Interviewer: Which surface of the target, a Methanospirillum nucleotidyltransferase family protein, does this nanobody cover?

The target sequence is: MFDLSDEEYQLLLGILNEHLSGCRVYAFGSRVKGDHHPWSDLDLYIESDKAISSELKEALSESDIPIFVDLIDSQEVSPEFRETLTKVGMVLVATIE

The starting nanobody is: QVQLQESGGGLVQAGGSLRLTCALSERNIFYLKLGWFRQPPGKEREFVASLAYVGGTKHYTDSVKGRFTISRDNAENTLYLQMNSLKTEDTAVYYCAARDLLSTSGGGYYDYWGQGTQVTVSS

Backbone model:
Amino acid sequence: MFDLSDEEYQLLLGILNEHLSGCRVYAFGSRVKGDHHPWSDLDLYIESDKAISSELKEALSESDIPIFVDLIDSQEVSPEFRETLTKVGMVLVATIE
Amino acid sequence: QVQLQESGGGLVQAGGSLRLTCALSERNIFYLKLGWFRQPPGKEREFVASLAYVGGTKHYTDSVKGRFTISRDNAENTLYLQMNSLKTEDTAVYYCAARDLLSTSGGGYYDYWGQGTQVTVSS
Repeated sequence: MFDLSDEEYQLLLGILNEHLSGCRVYAFGSRVKGDHHPWSDLDLYIESDKAISSELKEALSESDIPIFVDLIDSQEVSPEFRETLTKVGMVLVATIE
Repeated sequence: QVQLQESGGGLVQAGGSLRLTCALSERNIFYLKLGWFRQPPGKEREFVASLAYVGGTKHYTDSVKGRFTISRDNAENTLYLQMNSLKTEDTAVYYCAARDLLSTSGGGYYDYWGQGTQVTVSS
């Protein structure tokens, strides 16, 4: 998924579930479109009513996931940016209660 | 279409600080993923720091964590790299780079590059 091994993808999901609640996580960008560079970031859009914690960011940066994971907080984006993400396309990664 | 111009490089003593500035021609830098790279003498260009779209996640190469800070000023269309506690191994030409969210170019990496600014750290 997104050019990650099954183990790497499960590690990602585990970290997201440990640190997020009441939100949806979407992927976008070149890894969704399939035209990515081998070292392209994985771009994630976090749809939540709460700010992304520093603990989540630290957990991702210290993990064995071999690429950078970029988190974009729905609380910090304009409606215009959100509309742009819809145009470029997003894929649901997880729904976290 | 995006033009980038670095400034703020120079000669600095080890342990000192320097702030690099990258001026961008694009009005709406909200839609840009931004980064700093460097090319040490005789080596290939290497990643230093990145800032995701709309002030998202920051990333740093391990050797600069805790010393360098990437930031941007959307009103001034400017990217910054604050470099503290400089070491001689930080000597390099520093480049800013950008990728547009709407880019359709292959590779999915940085598409636009500045000309570079020299940073020299003396002992």

Designer: It covers a hydrophobic patch, neighbouring acidic strands and nearby loops. All structures and binding outcomes here are predicted, not measured. Numbering runs sequentially along each chain, without an antibody scheme.

Binder Tyr31, Val54, Leu101 and Leu102 surround the patch around target Phe81. Binder Lys33 forms salt bridges with target Asp41 and Asp70, binder Phe47 and His59 meet target Phe68, and CDR3 lies along the target's His37 loop.

Interviewer: What does R99Y+L102F do?

Designer: It is superior by the score and becomes the current lead. In CDR3, Leu102 reached only target Thr84, whereas Phe102 also lies against Phe28, Phe81, Leu85 and Val88, although binder Leu101 loses Leu85. Tyr99 grazes target Asp41, where arginine had no stable partner. The larger ring plausibly fills the hydrophobic patch better, but the two edits share the result.

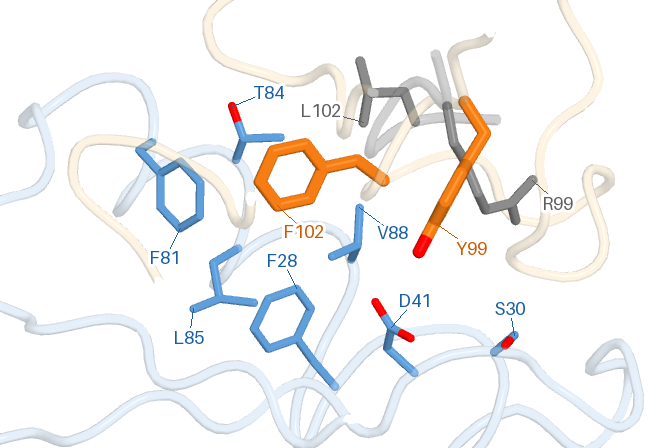
L102F and R99Y, with old side chains gray, new ones orange, and target residues including Phe28, Asp41 and Phe81 blue. These views use one predicted model apiece and draw its polar contacts as dashes; the description keeps to bonds found in a majority of the models.

Interviewer: And T57M+T104Y?

Designer: It is about level by the score, so neither edit is kept. In CDR2, Met57 turns threonine's glancing contacts into packing against target Lys57, Asp70 and Leu71. In CDR3, Tyr104 trades a brush with target Asp35 for Ser30 and Lys33. The added contact brings no evident benefit.

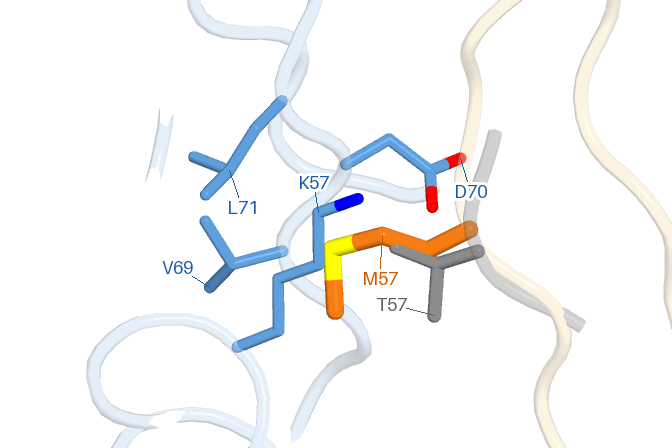
T57M beside target Lys57, Val69, Asp70 and Leu71.

Interviewer: How does F102W+Y109I fare?

Designer: This variant is inferior by the score. Trp102 keeps target Thr84 and Val88 and adds Lys87, but leaves Phe28, Phe81 and Leu85, suggesting it is too bulky to sit as phenylalanine does. Ile109 retains tyrosine's partners, target His37 and Trp39, yet binder Gly107 loses its backbone hydrogen bond with that histidine.

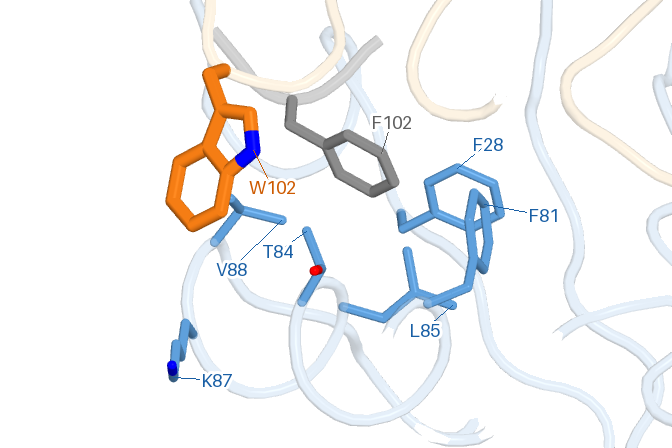
F102W with target Phe28, Phe81, Thr84, Leu85, Lys87 and Val88.

Interviewer: What about Y53L+V54S+Y99M?

Designer: By the score it is far inferior. In the current lead, Tyr53 rests on target Phe81, while Val54 and Tyr99 skim target Glu76 and Asp41. The variant cannot be placed reliably, so lost hydrophobic cover from CDR2 is only a possible cause.

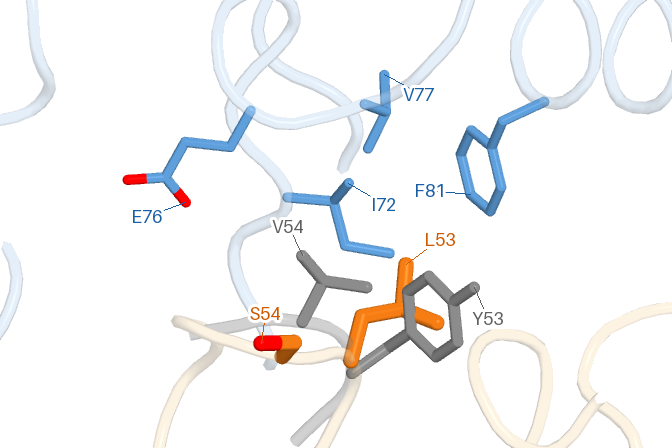
Y53L and V54S near target Ile72, Glu76, Val77 and Phe81.

Interviewer: What comes of A52S+T57M+L101M?

Designer: It is superior by the score, and all three edits carry forward. Ala52 merely lay against target Asp70, whereas serine's hydroxyl hydrogen-bonds to it. Flexible Met101 keeps leucine's contact with target Phe81 and adds Phe28. Met57 again covers target Lys57, Asp70 and Leu71. It brought no gain alongside T104Y, so the other edits may matter more, though neither is isolated.

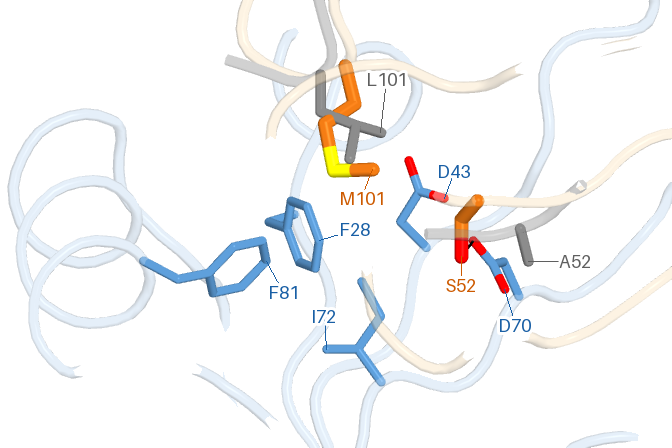
L101M and A52S with target Phe28, Asp70 and Phe81.

Interviewer: Where does Y31M+S50R+V54A land?

Designer: It is inferior to the current lead by the score. Met31 finds target Glu80 and Phe81, where tyrosine had no lasting contact. Arg50 goes beyond serine's light touch on target Phe68 and forms a salt bridge with Asp41. However, Ala54 gives up valine's packing on target Ile72 and Phe81, and binder Phe30 loses target Glu80. Those losses may outweigh the gains.

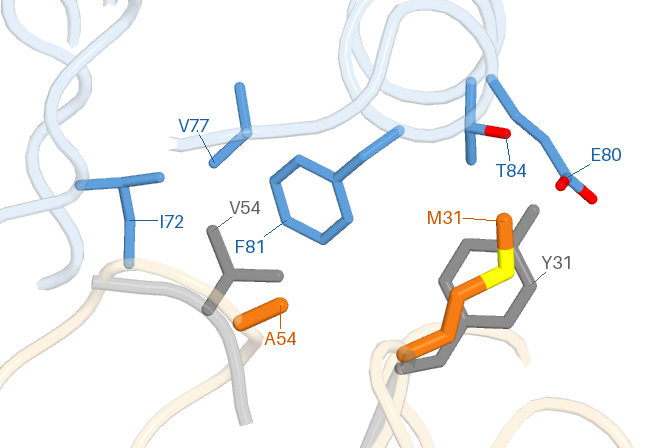
V54A and Y31M beside target Ile72, Val77, Glu80 and Phe81.

Interviewer: And M57W+F102I?

Designer: That pair is far inferior by the score, with no dependable pose. It replaces Met57 along the target's Asp70 strand and Phe102 in the hydrophobic patch. Rigid tryptophan and branched isoleucine may fit those surfaces poorly.

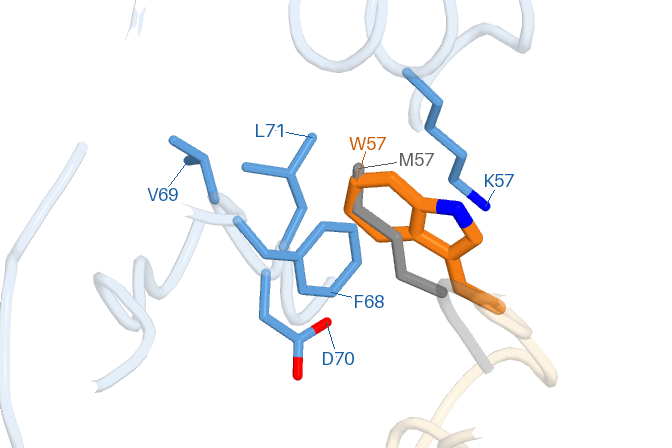
M57W near target Lys57, Phe68, Asp70 and Leu71.

Interviewer: How about G55N+Y99I?

Designer: It comes out inferior by the score. Asn55 retains only target Glu76 among glycine's faint contacts, and Ile99 loses tyrosine's brush with target Asp41. Binder Tyr31, Ser52 and Tyr53 gain packing, but Phe102 loses target Phe28, and binder Phe30 leaves target Glu80 and Phe81. The cost may therefore be indirect.

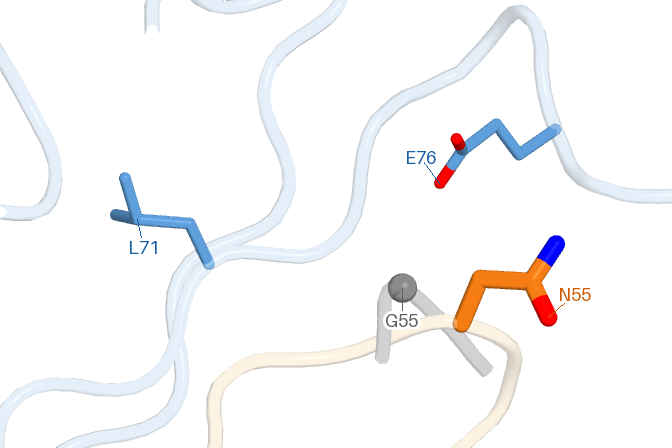
G55N with target Leu71 and Glu76.

Interviewer: What happens with I29S+G55S?

Designer: This variant is superior by the score and becomes the current lead. Where glycine only skimmed the surface, Ser55 hydrogen-bonds to target Asp70, joining binder Ser52. A carboxylate can accept several hydrogen bonds, so another small donor plausibly suits it. Binder position 29 has no stable contact either way, though it could influence CDR1's shape. Elsewhere, binder Tyr31 gains target Phe81, binder Phe30 loses target Glu80, and CDR3 backbone bonding moves from target Ser40 to Ser30.

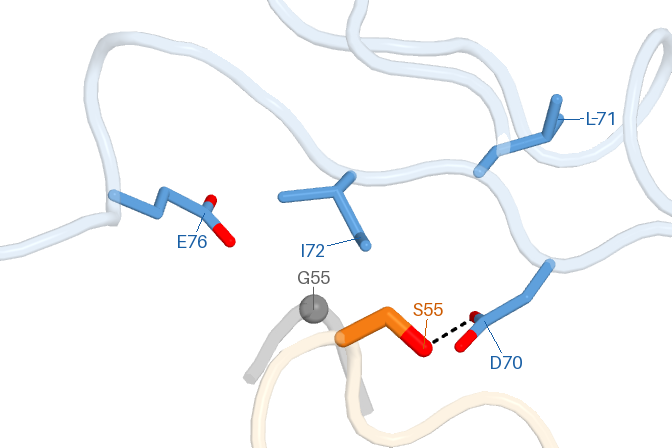
G55S beside target Asp70, Leu71, Ile72 and Glu76.

Interviewer: What does F30G+Y53T+T104Y give?

Designer: It is roughly equal by the score, and the current lead stays. Binder positions 30 and 53 lack persistent contacts before and after, which may explain why their rings are dispensable here. Tyr104 settles against target Ser30, replacing threonine's faint contacts with Lys33 and Asp35, without apparent advantage.

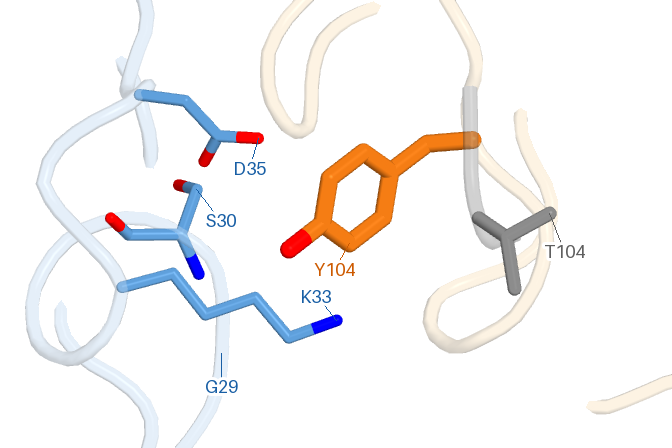
T104Y near target Ser30, Lys33 and Asp35, with the old binder laid onto the new pose.

Interviewer: And S55K+M57Y+Y109N?

Designer: By the score, it is far inferior. The edits replace the serine bonded to target Asp70, the methionine beside it, and the ring against target His37 and Trp39. No trustworthy arrangement emerges, so I cannot say which change matters most.

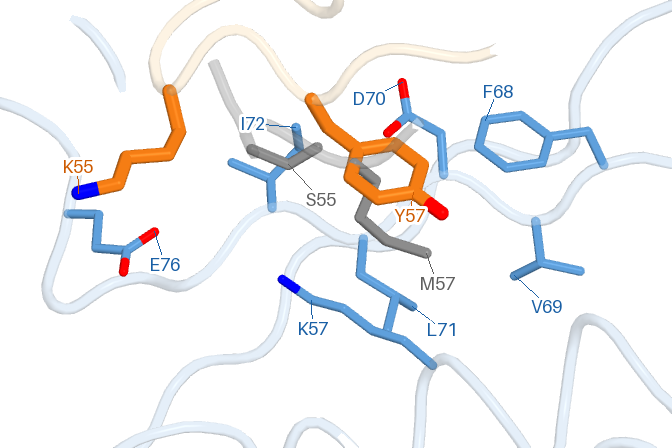
M57Y and S55K with target Lys57, Asp70, Leu71 and Glu76.

Interviewer: How does Y31I+M57N+F102M compare?

Designer: It too is far inferior by the score, and its placement is uncertain. In the current lead, Tyr31 lies against target Phe81 and hydrogen-bonds to its backbone, Met57 covers the target's Asp70 strand, and Phe102 fills the patch. Removing both rings while making position 57 polar may sacrifice too much packing.

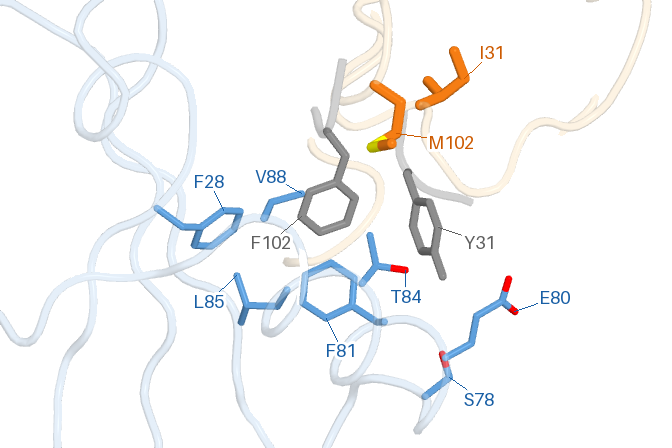
F102M and Y31I near target Phe28, Phe81 and Leu85, with the variant laid onto the earlier design's pose.

Interviewer: What about S55G+K58A?

Designer: The variant is far inferior by the score. Gly55 loses the hydrogen bond to target Asp70 and just brushes Glu76. Ala58 grazes target Phe68, where lysine had no regular contact. The binder shifts: its Phe30 and Tyr53 gain packing, while its Tyr31, Lys33 and Phe47 lose some. This supports a role for Ser55, although K58A may contribute.

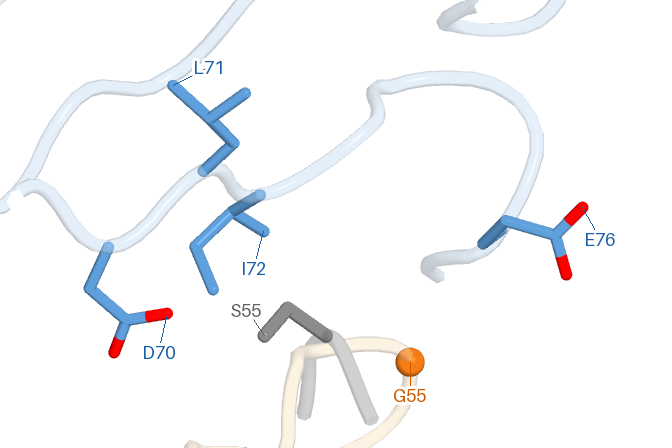
S55G beside target Asp70, Leu71, Ile72 and Glu76.

Interviewer: And V54F+Y99R?

Designer: It is far inferior to the current lead by the score. Phe54 keeps valine's partners, target Ile72 and Phe81, and adds Val77. Arg99 swaps a faint touch on target Asp41 for a salt bridge with Asp43, and binder Ser55 gains a backbone hydrogen bond to target Lys57. Binder Phe102 does lose target Phe28, but the contacts do not explain so large a drop.

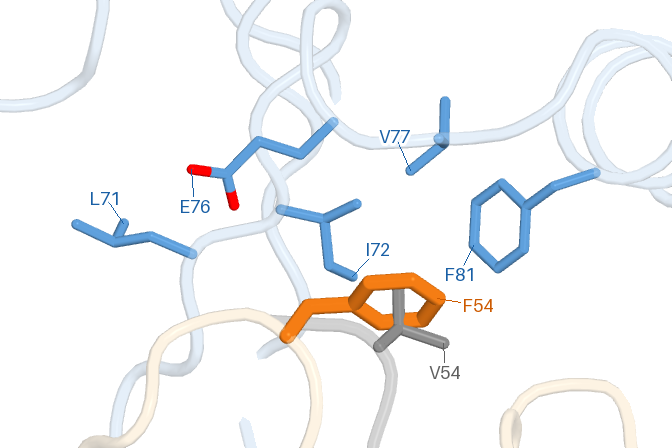
V54F with target Ile72, Val77 and Phe81.

Interviewer: What follows from G107S+G108M?

Designer: This pair is inferior by the score. Gly107's backbone hydrogen-bonded to target Ser30 and His37, whereas Ser107 only skims Asp35, His36 and His37. Position 108 moves its light contact from target Ser30 and Ser40 to Asp35, and binder Lys33 loses packing on target Asp70. Glycines probably let this CDR3 backbone approach more closely.

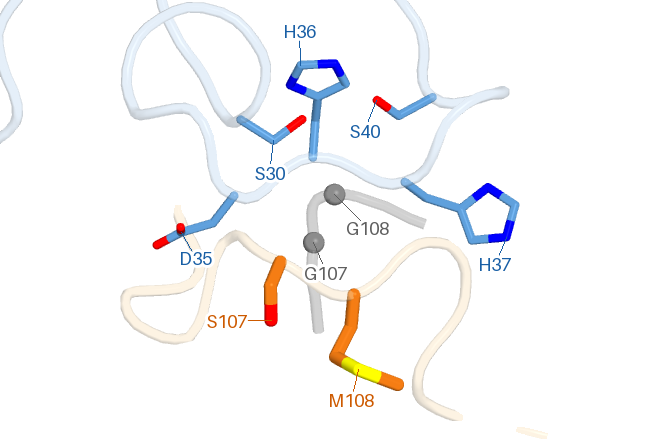
G107S and G108M near target Ser30, Asp35, His37 and Ser40.

Interviewer: How does H59M+F102L do?

Designer: It proves far inferior by the score. Met59 meets target Phe68 as histidine did, and binder Met57 joins it, but framework Phe47 loses that contact. Leu102 keeps target Phe28, Phe81 and Thr84 while missing Leu85 and Val88. Thinner coverage at either site could outweigh binder Gly108's regained bond to target Ser40.

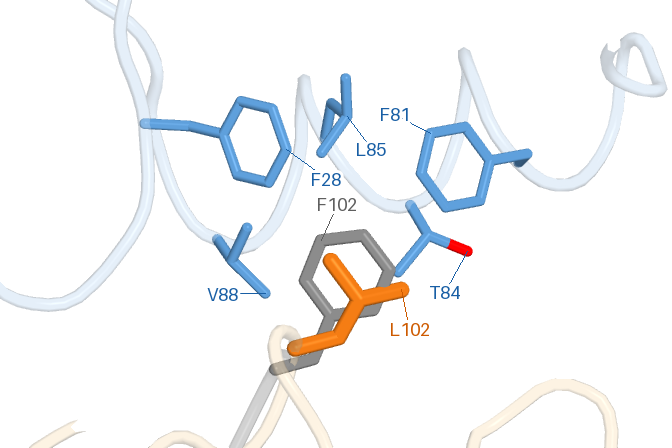
F102L with target Phe28, Phe81, Thr84, Leu85 and Val88.

Interviewer: And S50L+S55K+F102L?

Designer: By the score, that variant is far inferior. Leu50 exchanges serine's brush with target Phe68 for contact with charged Asp41, an unlikely match. Lys55 lies against target Glu76 instead of bonding to Asp70, and Leu102 retains only target Thr84. The binder shifts and its Tyr31 and Val54 lose packing, so both the polar and hydrophobic contacts appear disturbed.

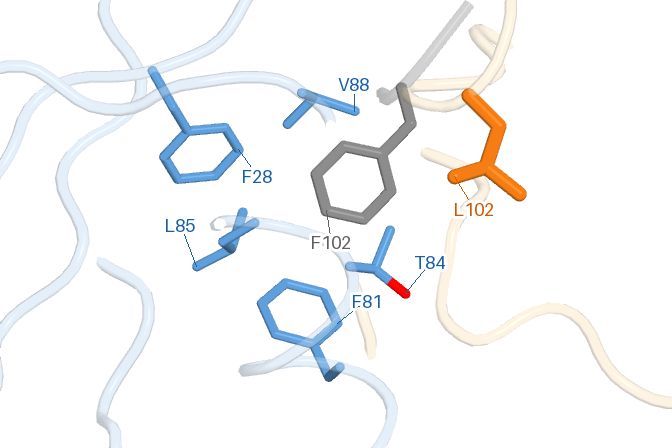
F102L beside target Thr84, with Phe28, Phe81, Leu85 and Val88.

Interviewer: Which design is best overall?

Designer: The one carrying I29S+A52S+G55S+T57M+R99Y+L101M+L102F. It is far superior to the start by the score, and its interface is predicted with moderate confidence.

Its sequence is: QVQLQESGGGLVQAGGSLRLTCALSERNSFYLKLGWFRQPPGKEREFVASLSYVSGMKHYTDSVKGRFTISRDNAENTLYLQMNSLKTEDTAVYYCAAYDMFSTSGGGYYDYWGQGTQVTVSS

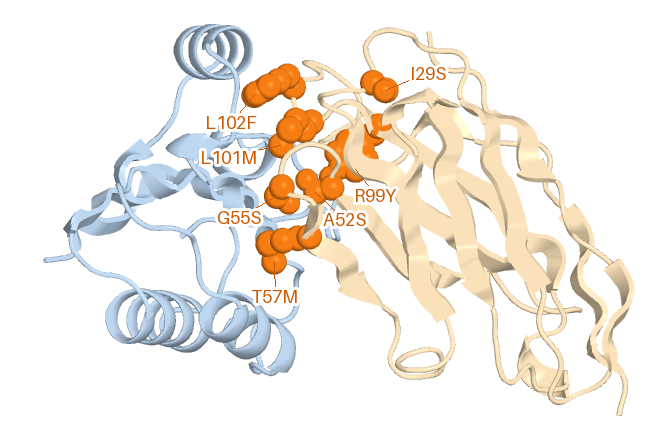
The whole final complex, with the target pale blue, the binder pale orange and side chains that differ from the start as orange spheres.

Interviewer: So what does this target want from a binder?

Designer: The predictions favor phenylalanine at binder position 102, spanning target Phe28, Phe81, Thr84, Leu85 and Val88, with binder Met101, Tyr31 and Val54 closing around that patch. At the acidic strands, they favor small hydroxyl donors at binder positions 52 and 55 for target Asp70, flexible Met57 alongside, and binder Lys33 pairing with target Asp41, Asp43 and Asp70. Binder Phe47 and His59 cover target Phe68, while Gly107's backbone and Tyr109's ring hold the target's His37 loop.

They disfavor variants that replace binder Phe102, Ser55, Val54, Tyr99 or the glycines at 107 and 108, or that put an aromatic ring at 57. Because edits come in groups, each preference is an inference. Extra contacts alone are a poor guide: both variants that add an arginine salt bridge also lose existing packing, and both are inferior by the score.